Side-chain swaps in a nanobody against YghW

A helical protein surface that mixes greasy side chains with charged ones poses a double problem: a binder has to cover the nonpolar parts closely while giving each charge either a partner or access to water. The surface here belongs to YghW, an uncharacterized protein from Escherichia coli O6:H1, and the binder is a 121-residue nanobody. All structures and binding outcomes here are computed, and none is measured.

Target sequence: MNNHFGKGLMAGLKATHADSAVNVTKFCADYKRGFVLGYSHRMYEKTGDRQLSAWEAGILTRRYGLDKEMVMDFFRENNSCSTLRFFMAGYRLEN

Starting nanobody: QWQLVESGGGLVQAGGSLRLSCTASGFTGDIIAMGWYRQTAGNEREWVALIFEDGYKFYADSVKGRFTISRDNAKNTVYLQMNSLKPEDTAVYYCTAGILDRVTDETEQYWGQGTPVTVSS

Computed backbone of the complex, before any changes:
């Protein structure tokens, strides 16, 4: 169960592109959550922009059909209030 | 030449504590994540905990509240404080690191050789 989160986390750190929902439909929710967080961190490492990385995490959370509260809990514990606003902006935009 | 050197494993009674350490050296890329996996015979490695270079921490549900991951950035060392140990925690514990090569823009994962932990009833 949670081993898939760890695998997803490392896959996200390695990914150069965030794929469409079709490419990830075979993966469980734990893996997809890990991927979103790892990919967001990689984007932060590339750009230095935490708000942009949070916005992208919001987009992917919606795109992959994930429970936003489970992803947002990570951001509440580790980030400022402005980061959460950018997460929600990305999440709402990806309709 | 790169190294990941683990220490701190051993034998302990159930309910006891151990602290694992892992020191990274010799990598030419940036360490962007370090953490711990564990493995029992005949099974794939199981994720335990990971810490990003900026302090973000993640735990497997099976260890939340009992294990604490931490990092000393000056020493490139990651620690795993393991409290309230159970027989189910018996495994070989592997240090891992995610290394970003900023020239190639690729992240690769590296592994230590493992340190055995045995928790007896």
């Amino acid at each position: 169960m949670n081993n898939h989160f760890g695998k997803g986390l490392m896959a996200g750190l390695k990914a150069t592109h965030a794929d469409s929902a079709v490419n990830v439909t075979k993966f469980c929710a734990d893996y997809k959550r890990g991927f979103v967080l790892g990919y967001s961190h990689r984007m932060y490492e590339k750009t230095g922009d935490r708000q942009l990385s949070a916005w992208e995490a919001g987009i992917l959370t919606r795109r992959y059909g994930l429970d936003k509260e489970m992803v947002m809990d990570f951001f509440r514990e580790n980030n400022s209030c402005s980061t959460l606003r950018f997460f929600m902006a990305g999440y709402r935009l990806e309709n | 030449q790169w190294q990941l050197v683990e220490s701190g494993g051993g034998l302990v009674q159930a309910g006891g504590s151990l602290r694992l350490s892992c020191t990274a050296s010799g990598f030419t890329g940036d360490i962007i994540a370090m953490g711990w996996y564990r493995q029992t015979a005949g099974n794939e490695r199981e994720w335990v905990a990971l810490i990003f270079e900026d302090g973000y921490k993640f735990y497997a549900d099976s260890v939340k509240g009992r294990f604490t991951i931490s990092r000393d950035n000056a020493k490139n060392t990651v620690y795993l404080q393991m409290n309230s140990l159970k027989p189910e925690d018996t495994a070989v514990y592997y240090c891992t690191a995610g290394i970003l090569d900023r020239v190639t823009d690729e992240t690769e994962q590296y592994w230590g050789q493992g340190t055995p932990v045995t928790v007896s009833s």

Residues are numbered sequentially along each chain, without an antibody numbering scheme. Every swap is in the binder, and each design is built on and compared with the baseline, the best design so far.

The first entry is F58W, in CDR2: a large predicted regression from the starting baseline. Phe58 lies against the target's Phe5, Leu9 and Phe74, a wholly nonpolar group. With tryptophan, the binder cannot be placed reliably on the target, so there are no new contacts to trust. The larger indole may fit poorly where a phenyl ring sits comfortably. Phe58 stays.

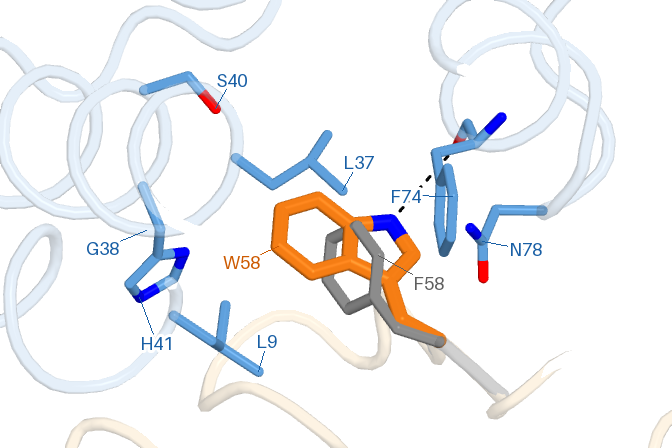
F58W with the old binder laid onto the new pose, showing the old side chain in gray, the new one in orange and target residues, including Leu9, Leu37, His41 and Phe74, in blue. In every panel, a dashed line is a polar contact in that particular model; some don't hold up in repeat predictions, and the text doesn't count them.

T107E, in CDR3, likely makes a far poorer binder than the baseline. Thr107 hydrogen-bonds to the backbone of target Leu13 and rests against Leu13 and Lys14. The glutamate design has no dependable docked arrangement. A long, charged side chain is plausibly costly to hold against a leucine, even with a lysine nearby, and the swap is dropped.

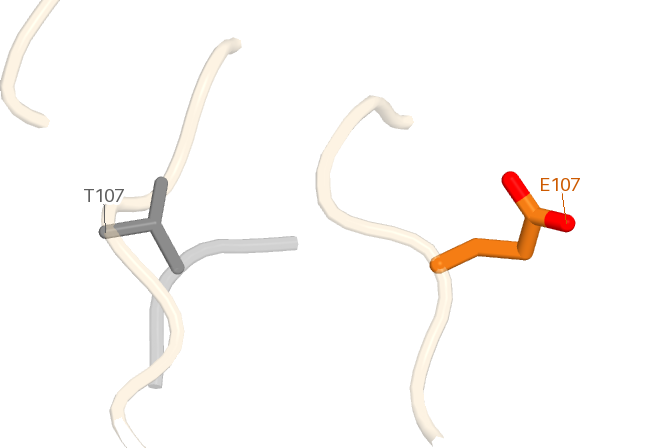
T107E with the old binder laid onto the new pose and no target residue near enough to draw.

Upon L50M in CDR2 and Q109T in CDR3, the complex is predicted to form much less readily. Met50 keeps the leucine's contact with target Leu9 and adds Met10, while Thr109 keeps the glutamine's contact with Met10 and adds Lys14. Elsewhere, binder Asp105 loses its salt bridge to target Arg42. That loss may contribute, but the local contacts do not explain so large a drop, and neither swap can be blamed alone. Both are set aside.

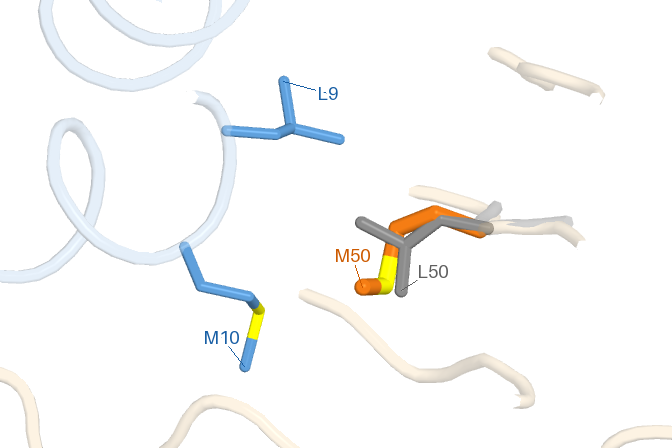
L50M beside target Leu9 and Met10.

Under D30K in CDR1 and F52L in CDR2, modelled binding is severely impaired. Asp30 has no lasting contact with the target, whereas Phe52 sits against its Leu13 and His41. The new design yields no trustworthy pose. Losing the ring is a possible cause, though the pair does not separate it from the charge reversal. The baseline is unchanged.

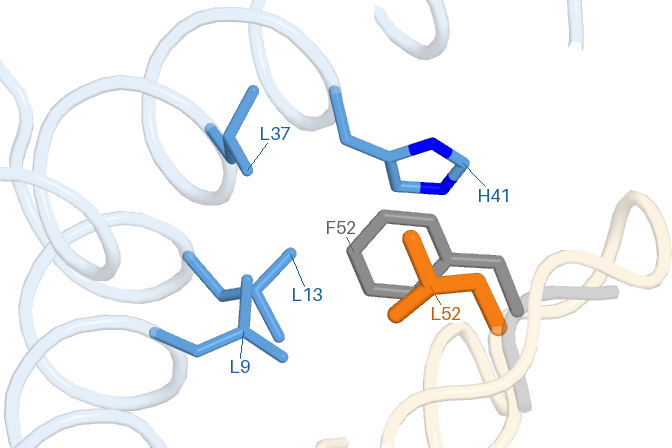
F52L among target Leu9, Leu13, Leu37 and His41.

If you make Y56T in CDR2 and Q109E in CDR3, predicted binding goes up. Tyr56 hydrogen-bonds to target Arg50 and leans on Arg50 and Asn78; the smaller threonine gives these up and touches Phe74. Glu109 lies against target Met10 as the glutamine does, and its charge may suit a helix that carries Lys7 and Lys14. The credit cannot be divided between the swaps, and both enter the baseline.

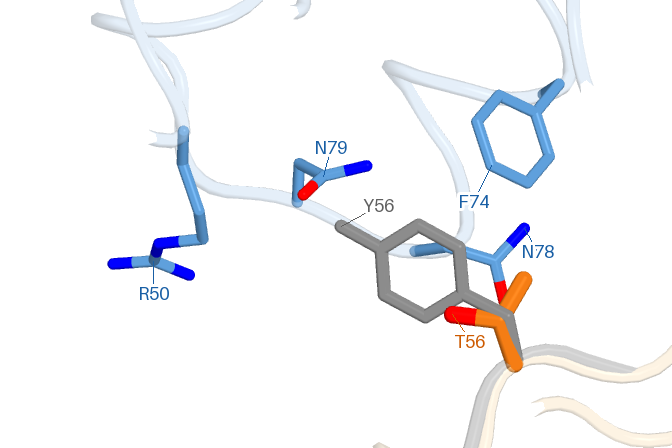
Y56T with target Arg50, Phe74, Asn78 and Asn79.

The entry for I32L in CDR1 with F52L shows essentially no predicted change from the baseline. Ile32 rests on target Glu45, while Leu32 only grazes Leu13, Arg42 and Glu45. Phe52, which in this baseline reaches target Leu9, Leu13 and His41, becomes a leucine that retains only His41. New contacts elsewhere, including a hydrogen bond from binder Tyr37 to the backbone of target Lys7, may offset the losses. The pair is not carried forward.

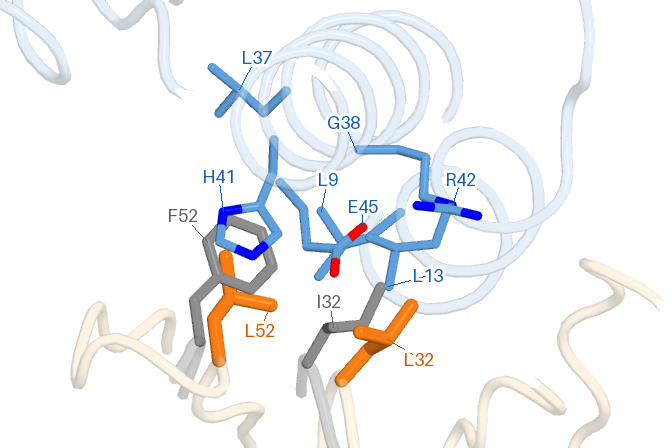
F52L and I32L with target residues including Leu9, Leu13, His41, Arg42 and Glu45.

T107V is expected to make a slightly better binder than the baseline. Valine has nearly the shape of threonine, with a methyl in place of the hydroxyl. It forfeits the hydrogen bond to the backbone of target Leu13 but stays against Leu13 and Lys14. Set beside the glutamate result, this suggests that a compact, uncharged shape matters more here than the hydrogen bond. Binder Glu53 also no longer sits close to the like charge of target Glu45, which may help. Val107 joins the baseline.

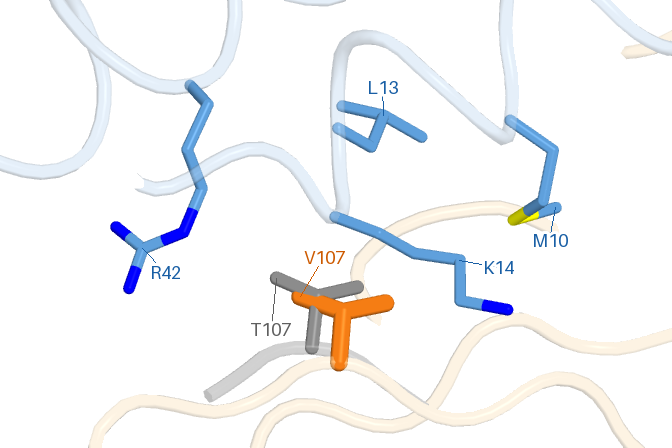
T107V with target Met10, Leu13, Lys14 and Arg42.

Upon D30K and F52L, now on this newer baseline, the complex is computed to form about as readily. Lys30 makes a salt bridge to target Glu45, where the aspartate has no steady partner. Leu52 keeps target His41 and loses Leu13, so gain and loss may cancel. The same pair is very damaging in the model of the starting nanobody, a reminder that a swap's effect depends on the sequence around it. Neither is kept.

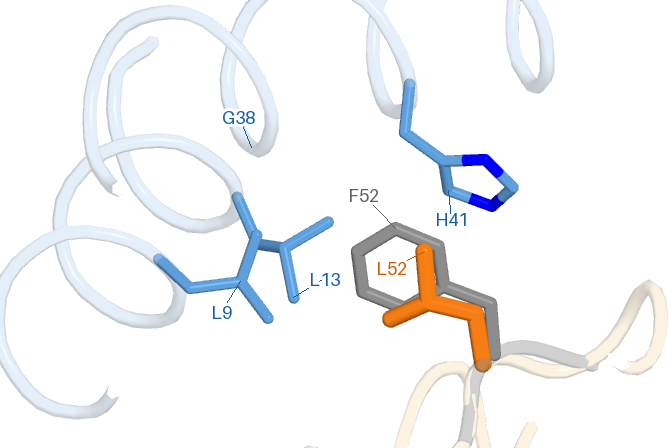
F52L with target Leu9, Leu13, Gly38 and His41.

Predicted binding under I32L in CDR1 and E53S in CDR2 is improved. Ile32 here touches only target Leu13; Leu32 keeps that contact, adds Glu45 and makes a backbone hydrogen bond to His41. Ser53 preserves the glutamate's hydrogen bond to target His41 and adds one to Glu45, and a small neutral hydroxyl is plausibly a better neighbour for that acid than another carboxylate. Binder Phe52 also extends its reach to target Leu9 and Leu37. Neither swap is tested alone, and they enter the baseline together.

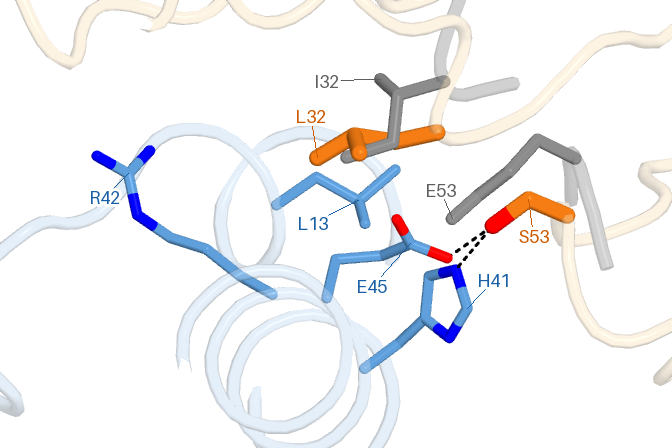
I32L and E53S with target Leu13, His41, Arg42 and Glu45.

If you make F58V, computed binding goes down sharply. Phe58 by now nestles among target Phe5, Leu9, Leu37 and Phe74, and with valine the binder finds no convincing position. Valine is nonpolar too, but it is probably too short to span this cluster. Phe58 is retained.

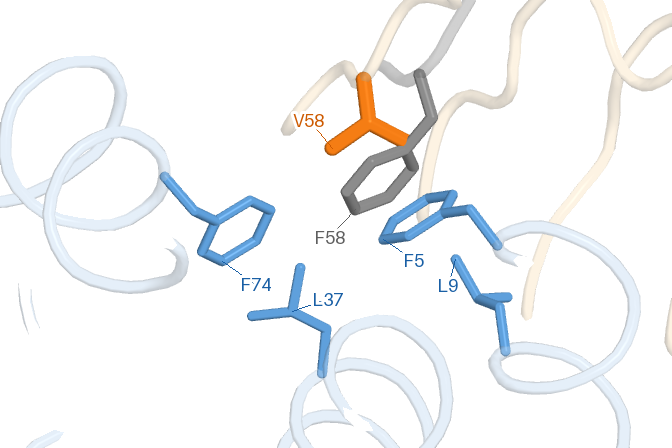
F58V facing target Phe5, Leu9, Leu37 and Phe74.

The entry for A33L, in CDR1, is a predicted regression from the baseline. Ala33 just brushes target Leu13, while leucine presses on both Leu9 and Leu13. However, the backbone hydrogen bonds from binder Leu32 to target His41 and from binder Trp47 to target Asn3 disappear. The added bulk seems to buy local contact by shifting the rest of the interface, and Ala33 stays.

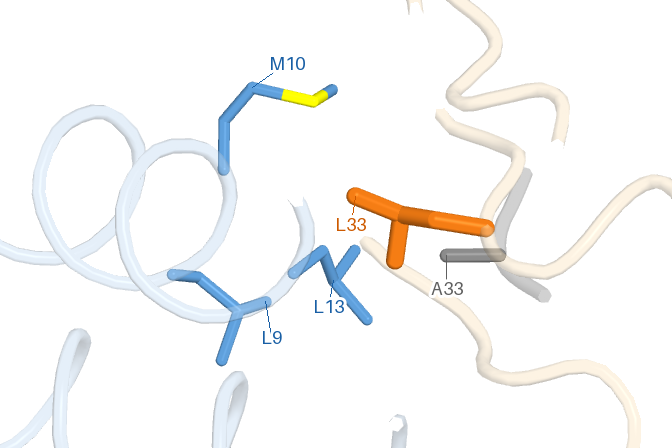
A33L next to target Leu9, Met10 and Leu13.

F58T likely gives a much poorer binder than the baseline. The ring that meets target Phe5, Leu9, Leu37 and Phe74 is gone, and the placement of the binder becomes uncertain. Threonine is as short as valine and also brings a hydroxyl to a greasy site, so it presumably fills the space no better. The swap is discarded.

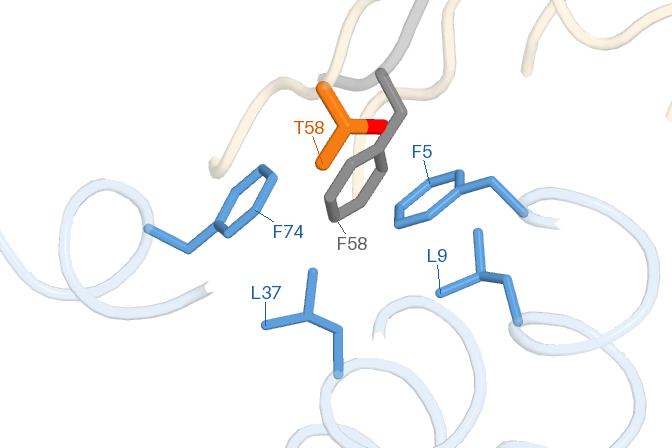
F58T facing target Phe5, Leu9, Leu37 and Phe74.

Upon E109L, the modelled complex forms far less readily. In this baseline Glu109 both lies along target Met10 and forms a salt bridge with Lys14. Leucine keeps the Met10 contact but cannot pair with the lysine, and more distant contacts slip, including that of binder Phe52 with target Leu37. Glutamate appears to suit the spot because its methylenes can pack while its tip meets the charge. It remains in place.

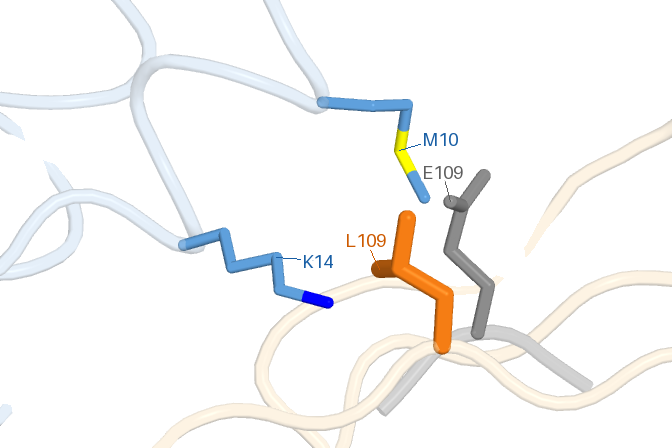
E109L beside target Met10 and Lys14.

Under S53M in CDR2 and D105H in CDR3, predicted binding is impaired. Met53 only skims target His41 and Glu45, both of which the serine hydrogen-bonds. His105 retains the backbone hydrogen bond to target Arg42 but lacks the aspartate's salt bridges to Arg42 and Lys46. Each swap removes polar pairing, so either or both could be responsible, and the baseline stands.

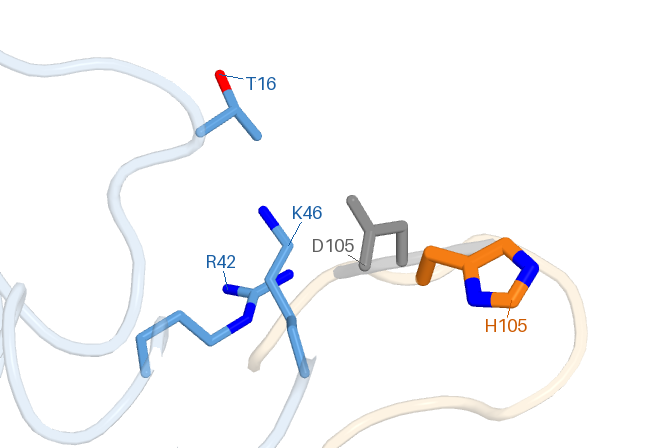
D105H with target Thr16, Arg42 and Lys46.

If you make F52L on its own, binding is expected to go down. Phe52 now spans target Leu9, Leu13, Leu37 and His41, and leucine reaches only His41. This design isolates the swap and supports the ring in this setting. The earlier neutral pairs may reflect compensation by the partner swap or a ring with less to lose, although neither idea explains the large drop on the starting nanobody. Phe52 is kept.

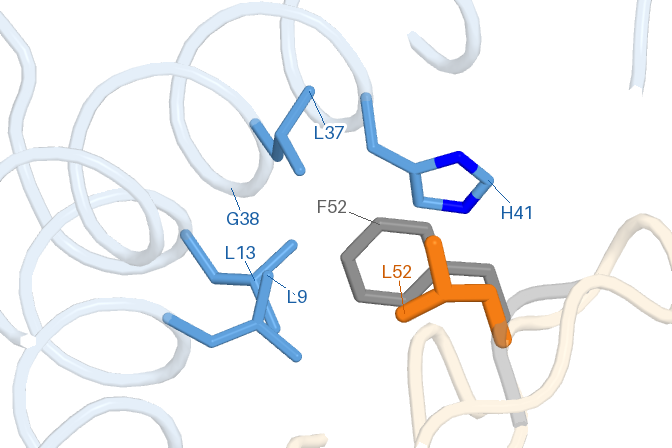
F52L with target Leu9, Leu13, Leu37, Gly38 and His41.

The entry for D54V in CDR2 with R102L in CDR3 is a computed regression from the baseline. Val54 still touches target His41 and adds Tyr44, but gives up the aspartate's salt bridge to Arg50. Leu102 loses the arginine's hydrogen bond to the backbone of target Glu45 and finds no steady replacement. The extra nonpolar contact apparently fails to repay these losses, whose separate costs are unknown. Neither swap goes forward.

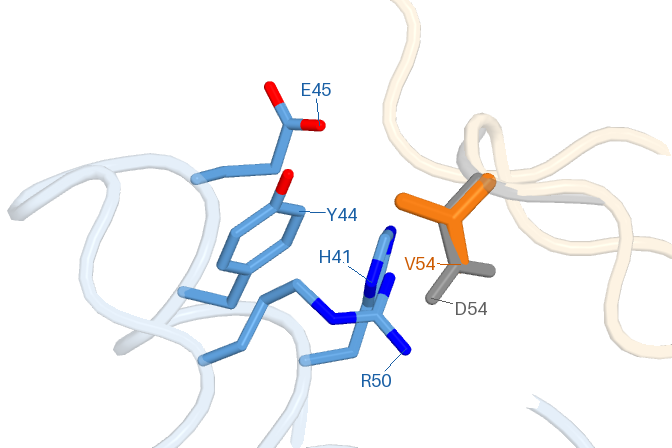
D54V with target His41, Tyr44, Glu45 and Arg50.

F58W with D105W likely makes a poorer binder than the baseline. This time Trp58 can be placed, and it touches all of the phenylalanine's partners plus target Met1. Trp105 keeps the backbone hydrogen bond to target Arg42 and lies against Lys46, but the salt bridges to both are gone. Binder Leu32 also loses its hold on target Leu13 and His41. Lost charge pairing and added bulk are both plausible causes, and the pair is rejected.

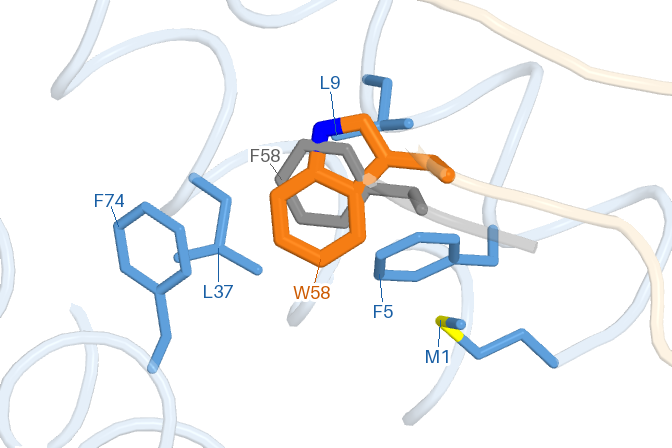
F58W with target Met1, Phe5, Leu9, Leu37 and Phe74.

Upon F52L and R102P, the complex is predicted to form less readily. Leu52 again holds only target His41, leaving Leu9, Leu13 and Leu37. Pro102 has no stable contact to replace the arginine's hydrogen bond to the backbone of target Glu45. Since F52L alone is already unfavourable on this baseline, the proline's share is unclear. Neither swap is adopted.

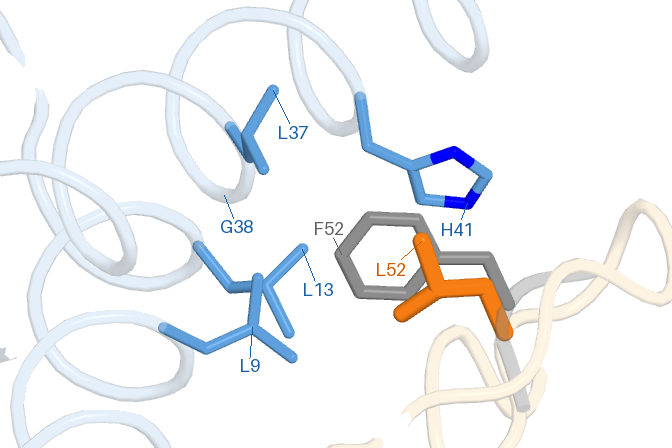
F52L among target Leu9, Leu13, Leu37, Gly38 and His41.

The best design overall carries I32L, E53S, Y56T, T107V and Q109E. It is predicted to bind far better than the start, and its interface is modelled with confidence.

Final sequence: QWQLVESGGGLVQAGGSLRLSCTASGFTGDILAMGWYRQTAGNEREWVALIFSDGTKFYADSVKGRFTISRDNAKNTVYLQMNSLKPEDTAVYYCTAGILDRVTDEVEEYWGQGTPVTVSS

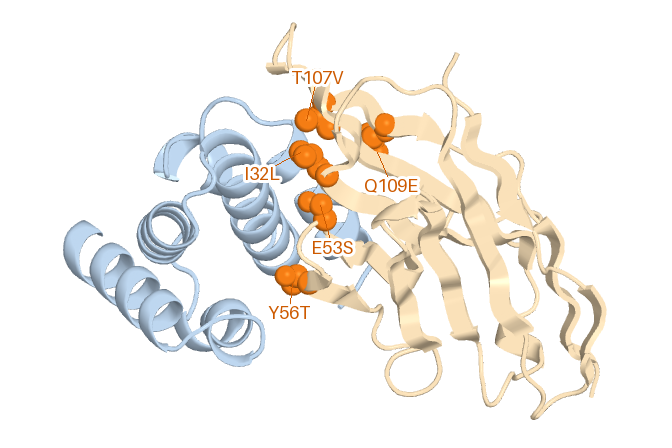
The whole final complex, with the target in pale blue, the binder in pale orange and the side chains that differ from the start as orange spheres.

Against YghW, the predictions favour an aromatic centre in CDR2. Binder Phe58 covers target Phe5, Leu9, Leu37 and Phe74, and every design with a smaller or larger residue there fares worse. Binder Phe52 covers target Leu9, Leu13, Leu37 and His41, with leucine tolerated only in some combinations. Around these rings, the favoured design has aliphatic side chains at Leu32, Leu50 and Val107 and a small one at Ala33, while framework Arg45, Trp47 and Asp61 hold the target's N-terminal end.

Around that centre, the predictions favour matched polar groups: binder Glu109 for target Lys14, Asp105 for Arg42 and Lys46, Asp54 for Arg50, a neutral Ser53 for His41 and Glu45, and Arg102 for the Glu45 backbone. Of these, only Glu109 is isolated by a single swap, and the others rest on paired designs. The changes to avoid are resizing the ring at 58, adding bulk at 33, placing a long acid at 107, and trading a salt bridge for nonpolar contact.